# Minibinder design against phosphatidylglycerophosphatase and protein-tyrosine phosphatase 1

Target sequence: MFARLSFYPTLMYNLIMERISSRNWYDRIDDFVILGALPFPSMTEHLVENENVKAVISMNEDYELWFANDGNKWKEAGVQFLQLPTIDFFRTPCQNKLQEGVQFMNEFIARNGEVINGNKPTIYVHCKAGRTRSATLVGCYLMRRYSWPPEKAVHFMIDKRPHILLGGKQWKALNTFYQENITSQTSD

Starting binder: MRRRDRSREEIIRASEKAQDDFEYQASRLEENPGNISSEEMREFIRAAARFYRAIFKLLELLLESQ

Structure prediction before any mutation:
Amino acid sequence: MFARLSFYPTLMYNLIMERISSRNWYDRIDDFVILGALPFPSMTEHLVENENVKAVISMNEDYELWFANDGNKWKEAGVQFLQLPTIDFFRTPCQNKLQEGVQFMNEFIARNGEVINGNKPTIYVHCKAGRTRSATLVGCYLMRRYSWPPEKAVHFMIDKRPHILLGGKQWKALNTFYQENITSQTSD
Amino acid sequence: MRRRDRSREEIIRASEKAQDDFEYQASRLEENPGNISSEEMREFIRAAARFYRAIFKLLELLLESQ
């Protein structure tokens, strides 16, 4: 309930801050992944044409997408869509959602990573503000893709998107994902 | 640094604190939605009021920058 009551005031705040501060609505994290805030329908053409977005992962709940691009609008634009609904604020995606998101990103990169003579296709990963829920998922992606510990993945993201905000619950989720999915790969 | 630029920076920093306080109070209530005390509700309302005032000040900065 209170996450819902705070949604629109904080969205309005983020729009204003994007205009008056150095915050960007989205930032490119690596060759394939963009981390950003809620993509409005008016942004669709720009993201597809200028950033070559071919897939979107949304960490938003359904009510947060009412005035935004939903899955049908992305599909109409030729963009794959995955929704991993996560309650805003101090909540973090469960390990199953983190694993599903990272799997989707890796499969997308495997299918599309060899774009010759052109822009590489990208994945837009977002929540409301692109600071916490989606940043946790992208952190897990970086750990898996580059075999990085959580601290390095987070510092890399902060270098690209300085206003990322990760608290104790997000760090715990990153550490759990690392132990269960990255270090366990070397057991034989 | 000009007085206007310092005032702008102070308004932005105050708004960041107001956002953080508002989100903290909202998250506290969301953790236990069935057992909200009157004091917890009052603290949330105060944080919300401060956040809305901060948004208004930011809007003034935005209109001045047009």

All structures and binding effects described here are computed predictions, not laboratory measurements.

## The face toward target T10 and F89

Step 1 makes the binder changes E23W/I36V/L62M and is predicted to be deleterious. W23 keeps the glutamate's contact with target F89 but loses T10, and the shorter V36 slips off target F2. M62 adds target I16, apparently too little to compensate. The starting design remains the baseline.

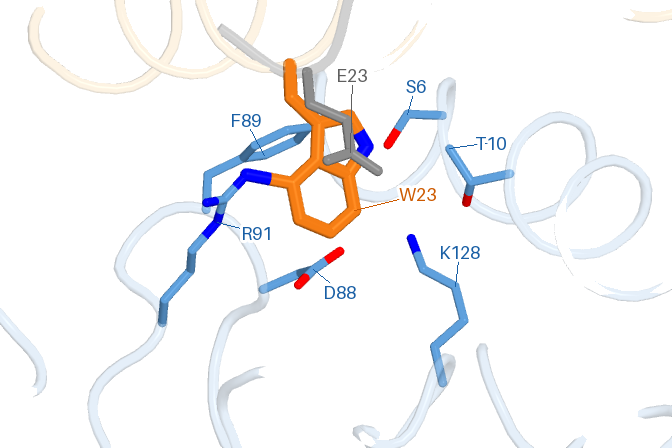
E23W near target T10, F89 and R91, with the old side chain gray, the new one orange and target residues blue. Each close-up shows one of several predicted models, with close polar atoms joined by dashes; the text counts only contacts that most of the models share.

Step 2, R8K/A26R/F51Y, is inferior by the score. K8 loses the arginine's hydrogen bond to the target I20 backbone. R26 pairs with target D88 but approaches R91 and K128, which may repel it. Y51 hydrogen-bonds to target T10 while giving up P9.

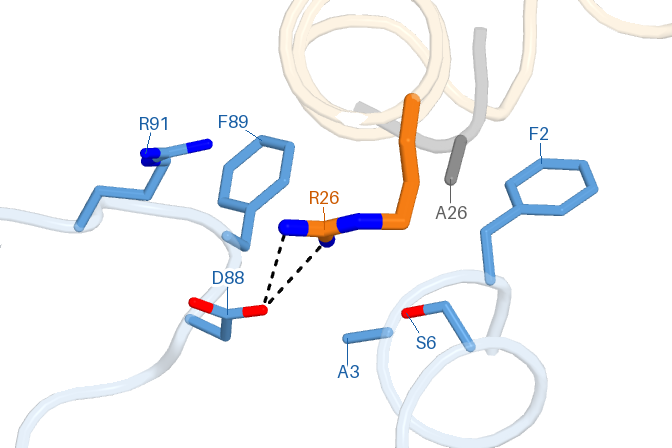
A26R beside target S6, D88 and R91.

Step 3, F44Y/F51L, is predicted to be neutral and is not kept. Y44 lies against target F2 as phenylalanine does. L51 retains target Y13 but loses P9 and T10, so a smaller hydrophobic residue seems tolerable in this combination.

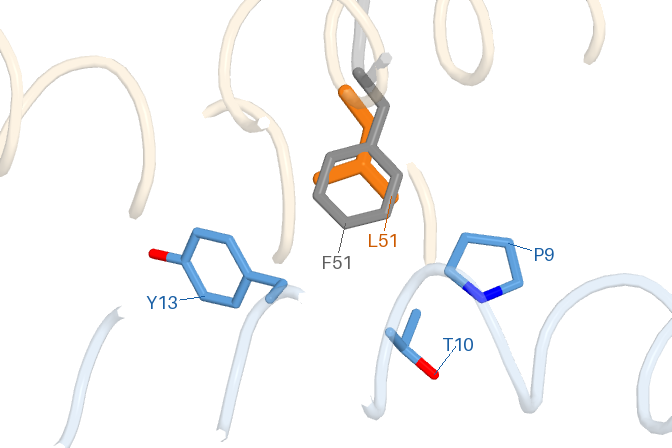
F51L with target P9, T10 and Y13.

## Along the target helix from P9 to I20

With E30M/L58E/L59F in step 4, predicted binding is much weaker. No reliable pose emerges, leaving only the old contacts as clues. Methionine cannot reproduce E30's hydrogen bonds to the target M1–A3 backbone, and E58 puts a charge where leucine meets target Y13, M17 and I20. Either could be costly.

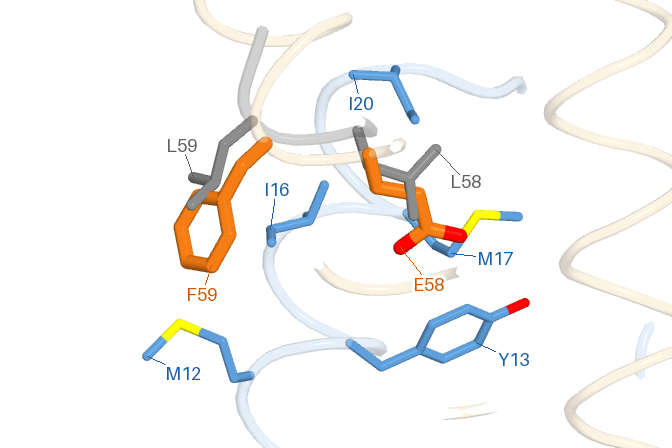
L58E/L59F near target Y13, I16, M17 and I20.

Step 5, F51H/L59M, is inferior by the score, and the binder's placement becomes uncertain. L59 only grazes target I16, whereas F51 covers target P9, T10 and Y13, making the more polar histidine the likelier cause.

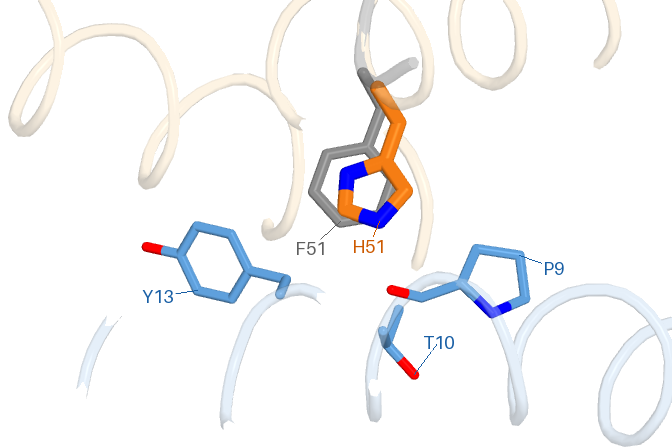
F51H beside target P9, T10 and Y13.

Step 6, E16Y/E23K/L59E, is predicted to be strongly deleterious. It removes the acid that pairs with target R23, reverses a charge beside target T10 and F89, and adds an acid near hydrophobic target I16. Mismatched charge is plausible, though no dependable structure confirms it.

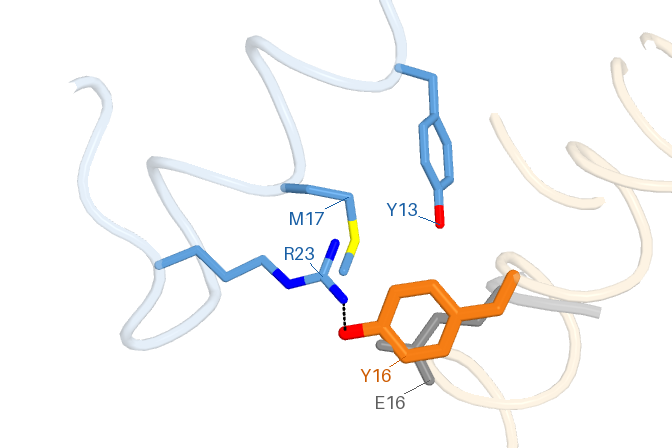
E16Y with target Y13, M17 and R23.

S27M/I55W, step 7, is far inferior by the score. In the baseline, S27 touches target F89 and F90, while I55 fits among target P9, M12 and Y13. The larger replacements may not fit, but the complex is too uncertain to tell.

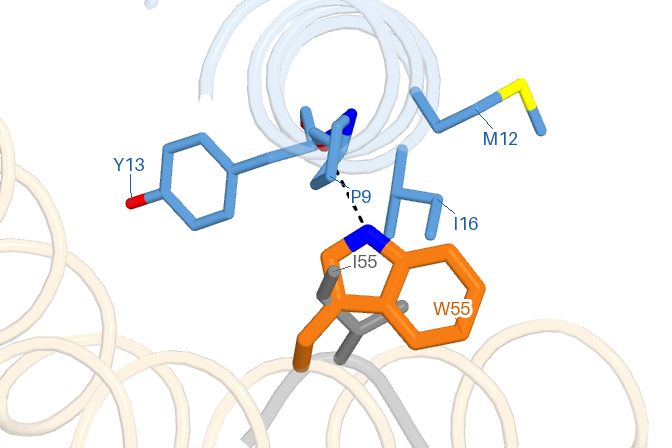
I55W among target P9, M12, Y13 and I16.

Step 8 introduces S15W/E23D/M41Y, and predicted binding is much weaker, with no trustworthy arrangement of the chains. Tryptophan replaces a serine hydrogen-bonded to target Y13 and could crowd it. The shortened acid at 23 or the new ring at 41, where methionine meets target F2, may also contribute.

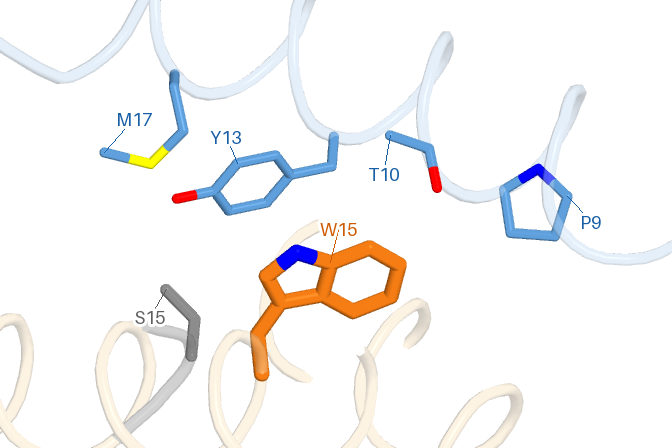
S15W near target Y13 and M17.

Step 9, S27A/Y52G/L62M, is level by the score, so the baseline stands. A27 keeps target F89 but not F90, G52 gives up target P9, and M62 preserves leucine's contacts with target R19 and I20. The lost packing may be minor, or offset by a new salt bridge from binder E23 to target R91.

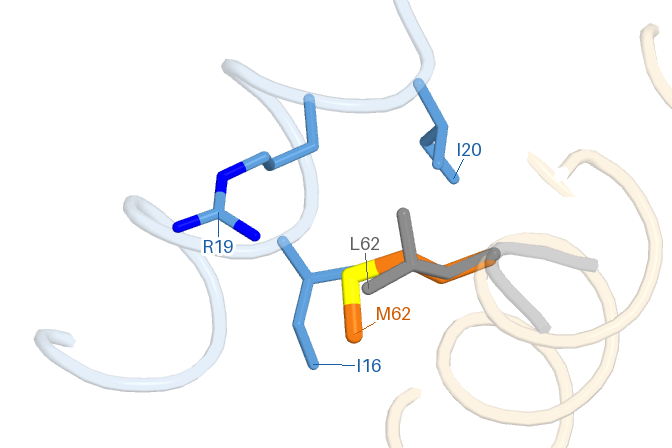
L62M beside target I16, R19 and I20.

R8F/F44V/F51Y in step 10 is predicted to be deleterious. F8 touches target I20 without the arginine's hydrogen bond, and V44 scarcely reaches target F2. Y51 again trades packing on target P9 and T10 for a hydrogen bond to T10. Changes at 8 and 51 also coincide in step 2, so their effects cannot be separated.

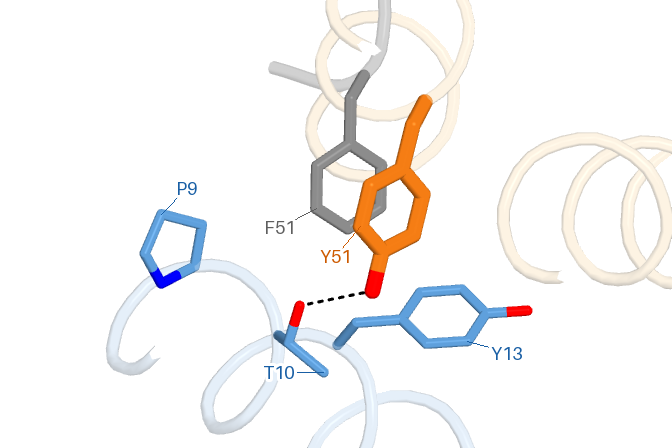
F51Y with target P9, T10 and Y13.

Step 11, E23M/L29Y/L62A, gives weaker predicted binding and no settled pose. Alanine probably cannot cover target R19 and I20 as L62 does, but the step also removes the acid at 23 and enlarges a residue touching target F2.

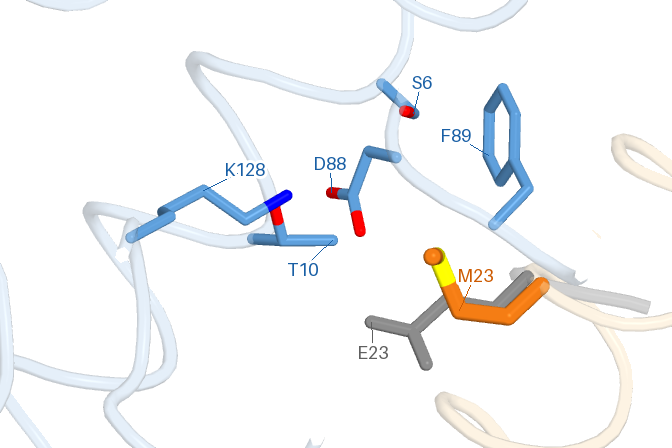
E23M near target T10, F89 and K128.

## Around target Y13

Step 12, I12M/Q19Y, is predicted to be beneficial and becomes the baseline. M12 keeps isoleucine's contact with target M17 and extends to I20 and S21. Where glutamine meets only target Y13, Y19 also reaches T10 and L165. Binder S15 loses target Y13, but the binder's E16 side chain now hydrogen-bonds to it and pairs with target R131. Broader packing and these polar contacts may explain the gain, though neither change is isolated.

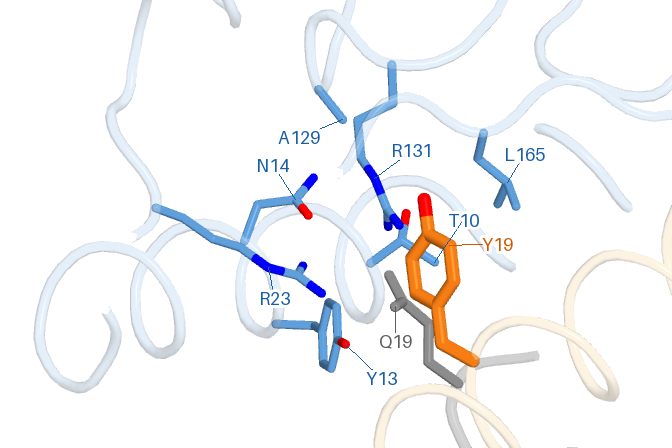
Q19Y among target T10, Y13, R131 and L165.

Step 13, E16Q/L29E/E31Y, is inferior to this baseline by the score. Q16 and Y31 offer hydrogen bonds but forfeit the glutamates' salt bridges to target R23, R131 and K169. E29 bonds to the backbone of target M1 and F2 as binder E30 loses its bond to F2, suggesting that the neighbouring acids compete.

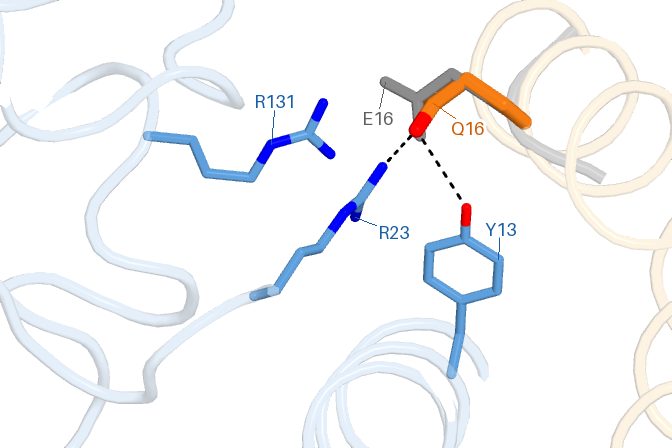
E16Q with target Y13, R23 and R131.

With D20L/L29A/I55L in step 14, predicted binding is stronger, and all three changes carry forward. L55 meets target M12 and Y13, whereas the baseline's isoleucine reaches only P9. L20 makes less contact with target L165 than aspartate, and A29 still touches target F2. Leucine's different branching at 55 may help, as may a hydrogen bond gained between binder E30 and the target A3 backbone.

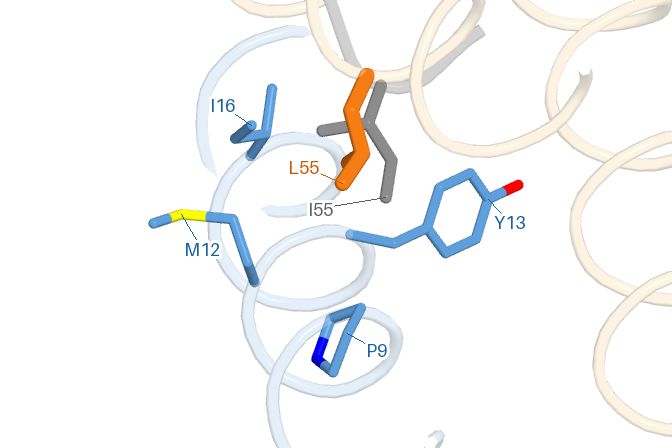
I55L beside target P9, M12 and Y13.

## The target's N-terminus and the F89–R91 loop

Step 15, A29W/E30Q/F51L, is predicted to be deleterious. W29 stays on target F2, but binder M41 loses it, and L51 retains only target P9. Q30 loses the hydrogen bonds to the target M1–A3 backbone. The free backbone NH groups at a helix's start generally suit a carboxylate, which could explain part of the decline.

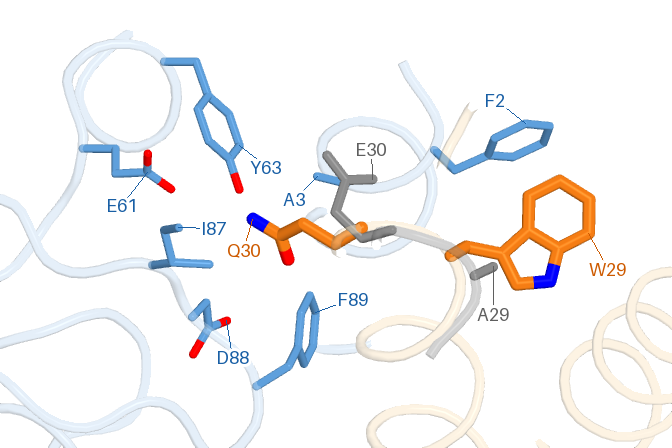
E30Q/A29W near target F2, A3 and F89.

Step 16, A26E/E31Q/I36F, leaves predicted binding about the same and is not adopted. E26 exchanges alanine's contact with target F2 for a salt bridge to R4 and hydrogen bonds to L5 and S6. Losses may cancel this: Q31 leaves target F90, F36 leaves target F2, and binder E30 releases the backbone of target M1 and F2.

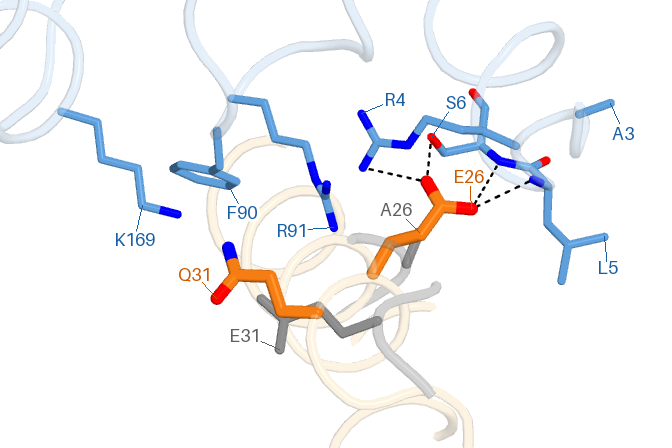
A26E/E31Q with target R4, S6, F90 and K169.

Y19K/Y24K/L58V, step 17, is predicted to be neutral, leaving the baseline in place. K19 preserves tyrosine's packing on target T10 and Y13, presumably through its aliphatic stem, although its charge nears target R131. K24 gains target F90, and V58 keeps target Y13 and I16 while swapping M17 for I20.

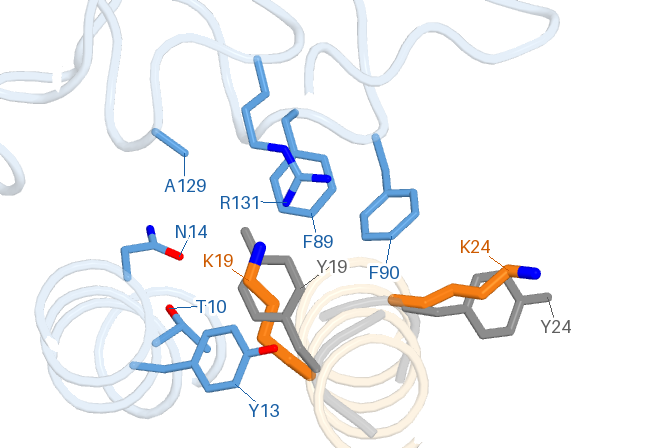
Y19K/Y24K near target T10, Y13, F90 and R131.

Step 18, F22Y/A26V/F44Y, is superior by the score and is kept. Y22 holds the phenylalanine's contacts with target S6 and T10, and Y44 stays on target F2. V26 reaches target S6 as well as F2, perhaps filling space that alanine leaves open, though the tyrosines may share the credit.

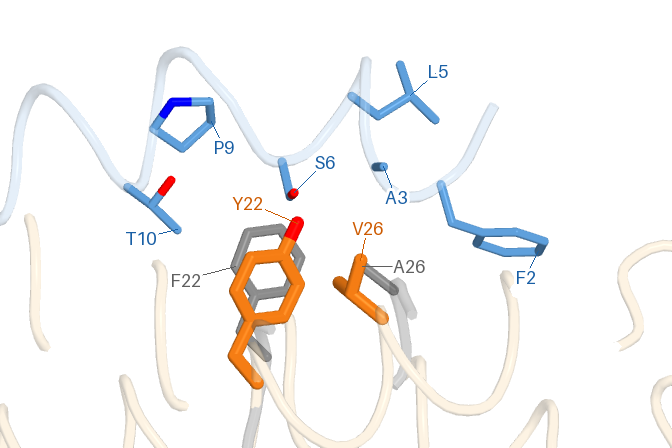
A26V/F22Y beside target F2, S6 and T10.

## The whole interface

The best design combines steps 12, 14 and 18. It is far superior to the start by the score, and its interface is predicted with confidence.

Final binder: MRRRDRSREEIMRASEKAYLDYEYQVSRAEENPGNISSEEMREYIRAAARFYRALFKLLELLLESQ

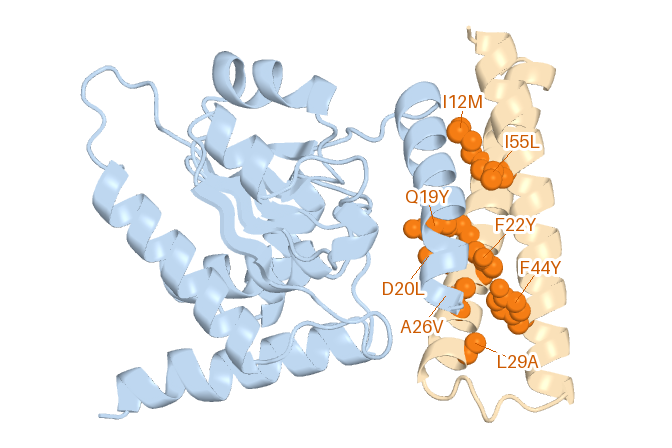
The final complex, with the target pale blue, the binder pale orange and side chains that differ from the start as orange spheres.

The predictions favor hydrophobic coverage of the target's N-terminal helix, although every preference here is inferred from combined changes. Binder V26, A29, I36, M41 and Y44 surround target F2. The rings of binder Y19, Y22 and F51, together with L55, cover the stretch from target S6 to Y13. Binder M12, L58 and L62 continue the aliphatic packing toward target I20.

They also favor glutamates beside this strip: binder E16 for target Y13, R23 and R131, binder E23 for target R91 and K128, binder E30 for the target's N-terminal backbone, and perhaps binder E31 for target K169. Binder positions 24, 27 and 52 appear more forgiving.

The changes to avoid, on these predictions, are replacing the glutamate at binder position 16, 23 or 30, and introducing tryptophan at 15 or 55, a polar ring at 51, or an acid at 58 or 59.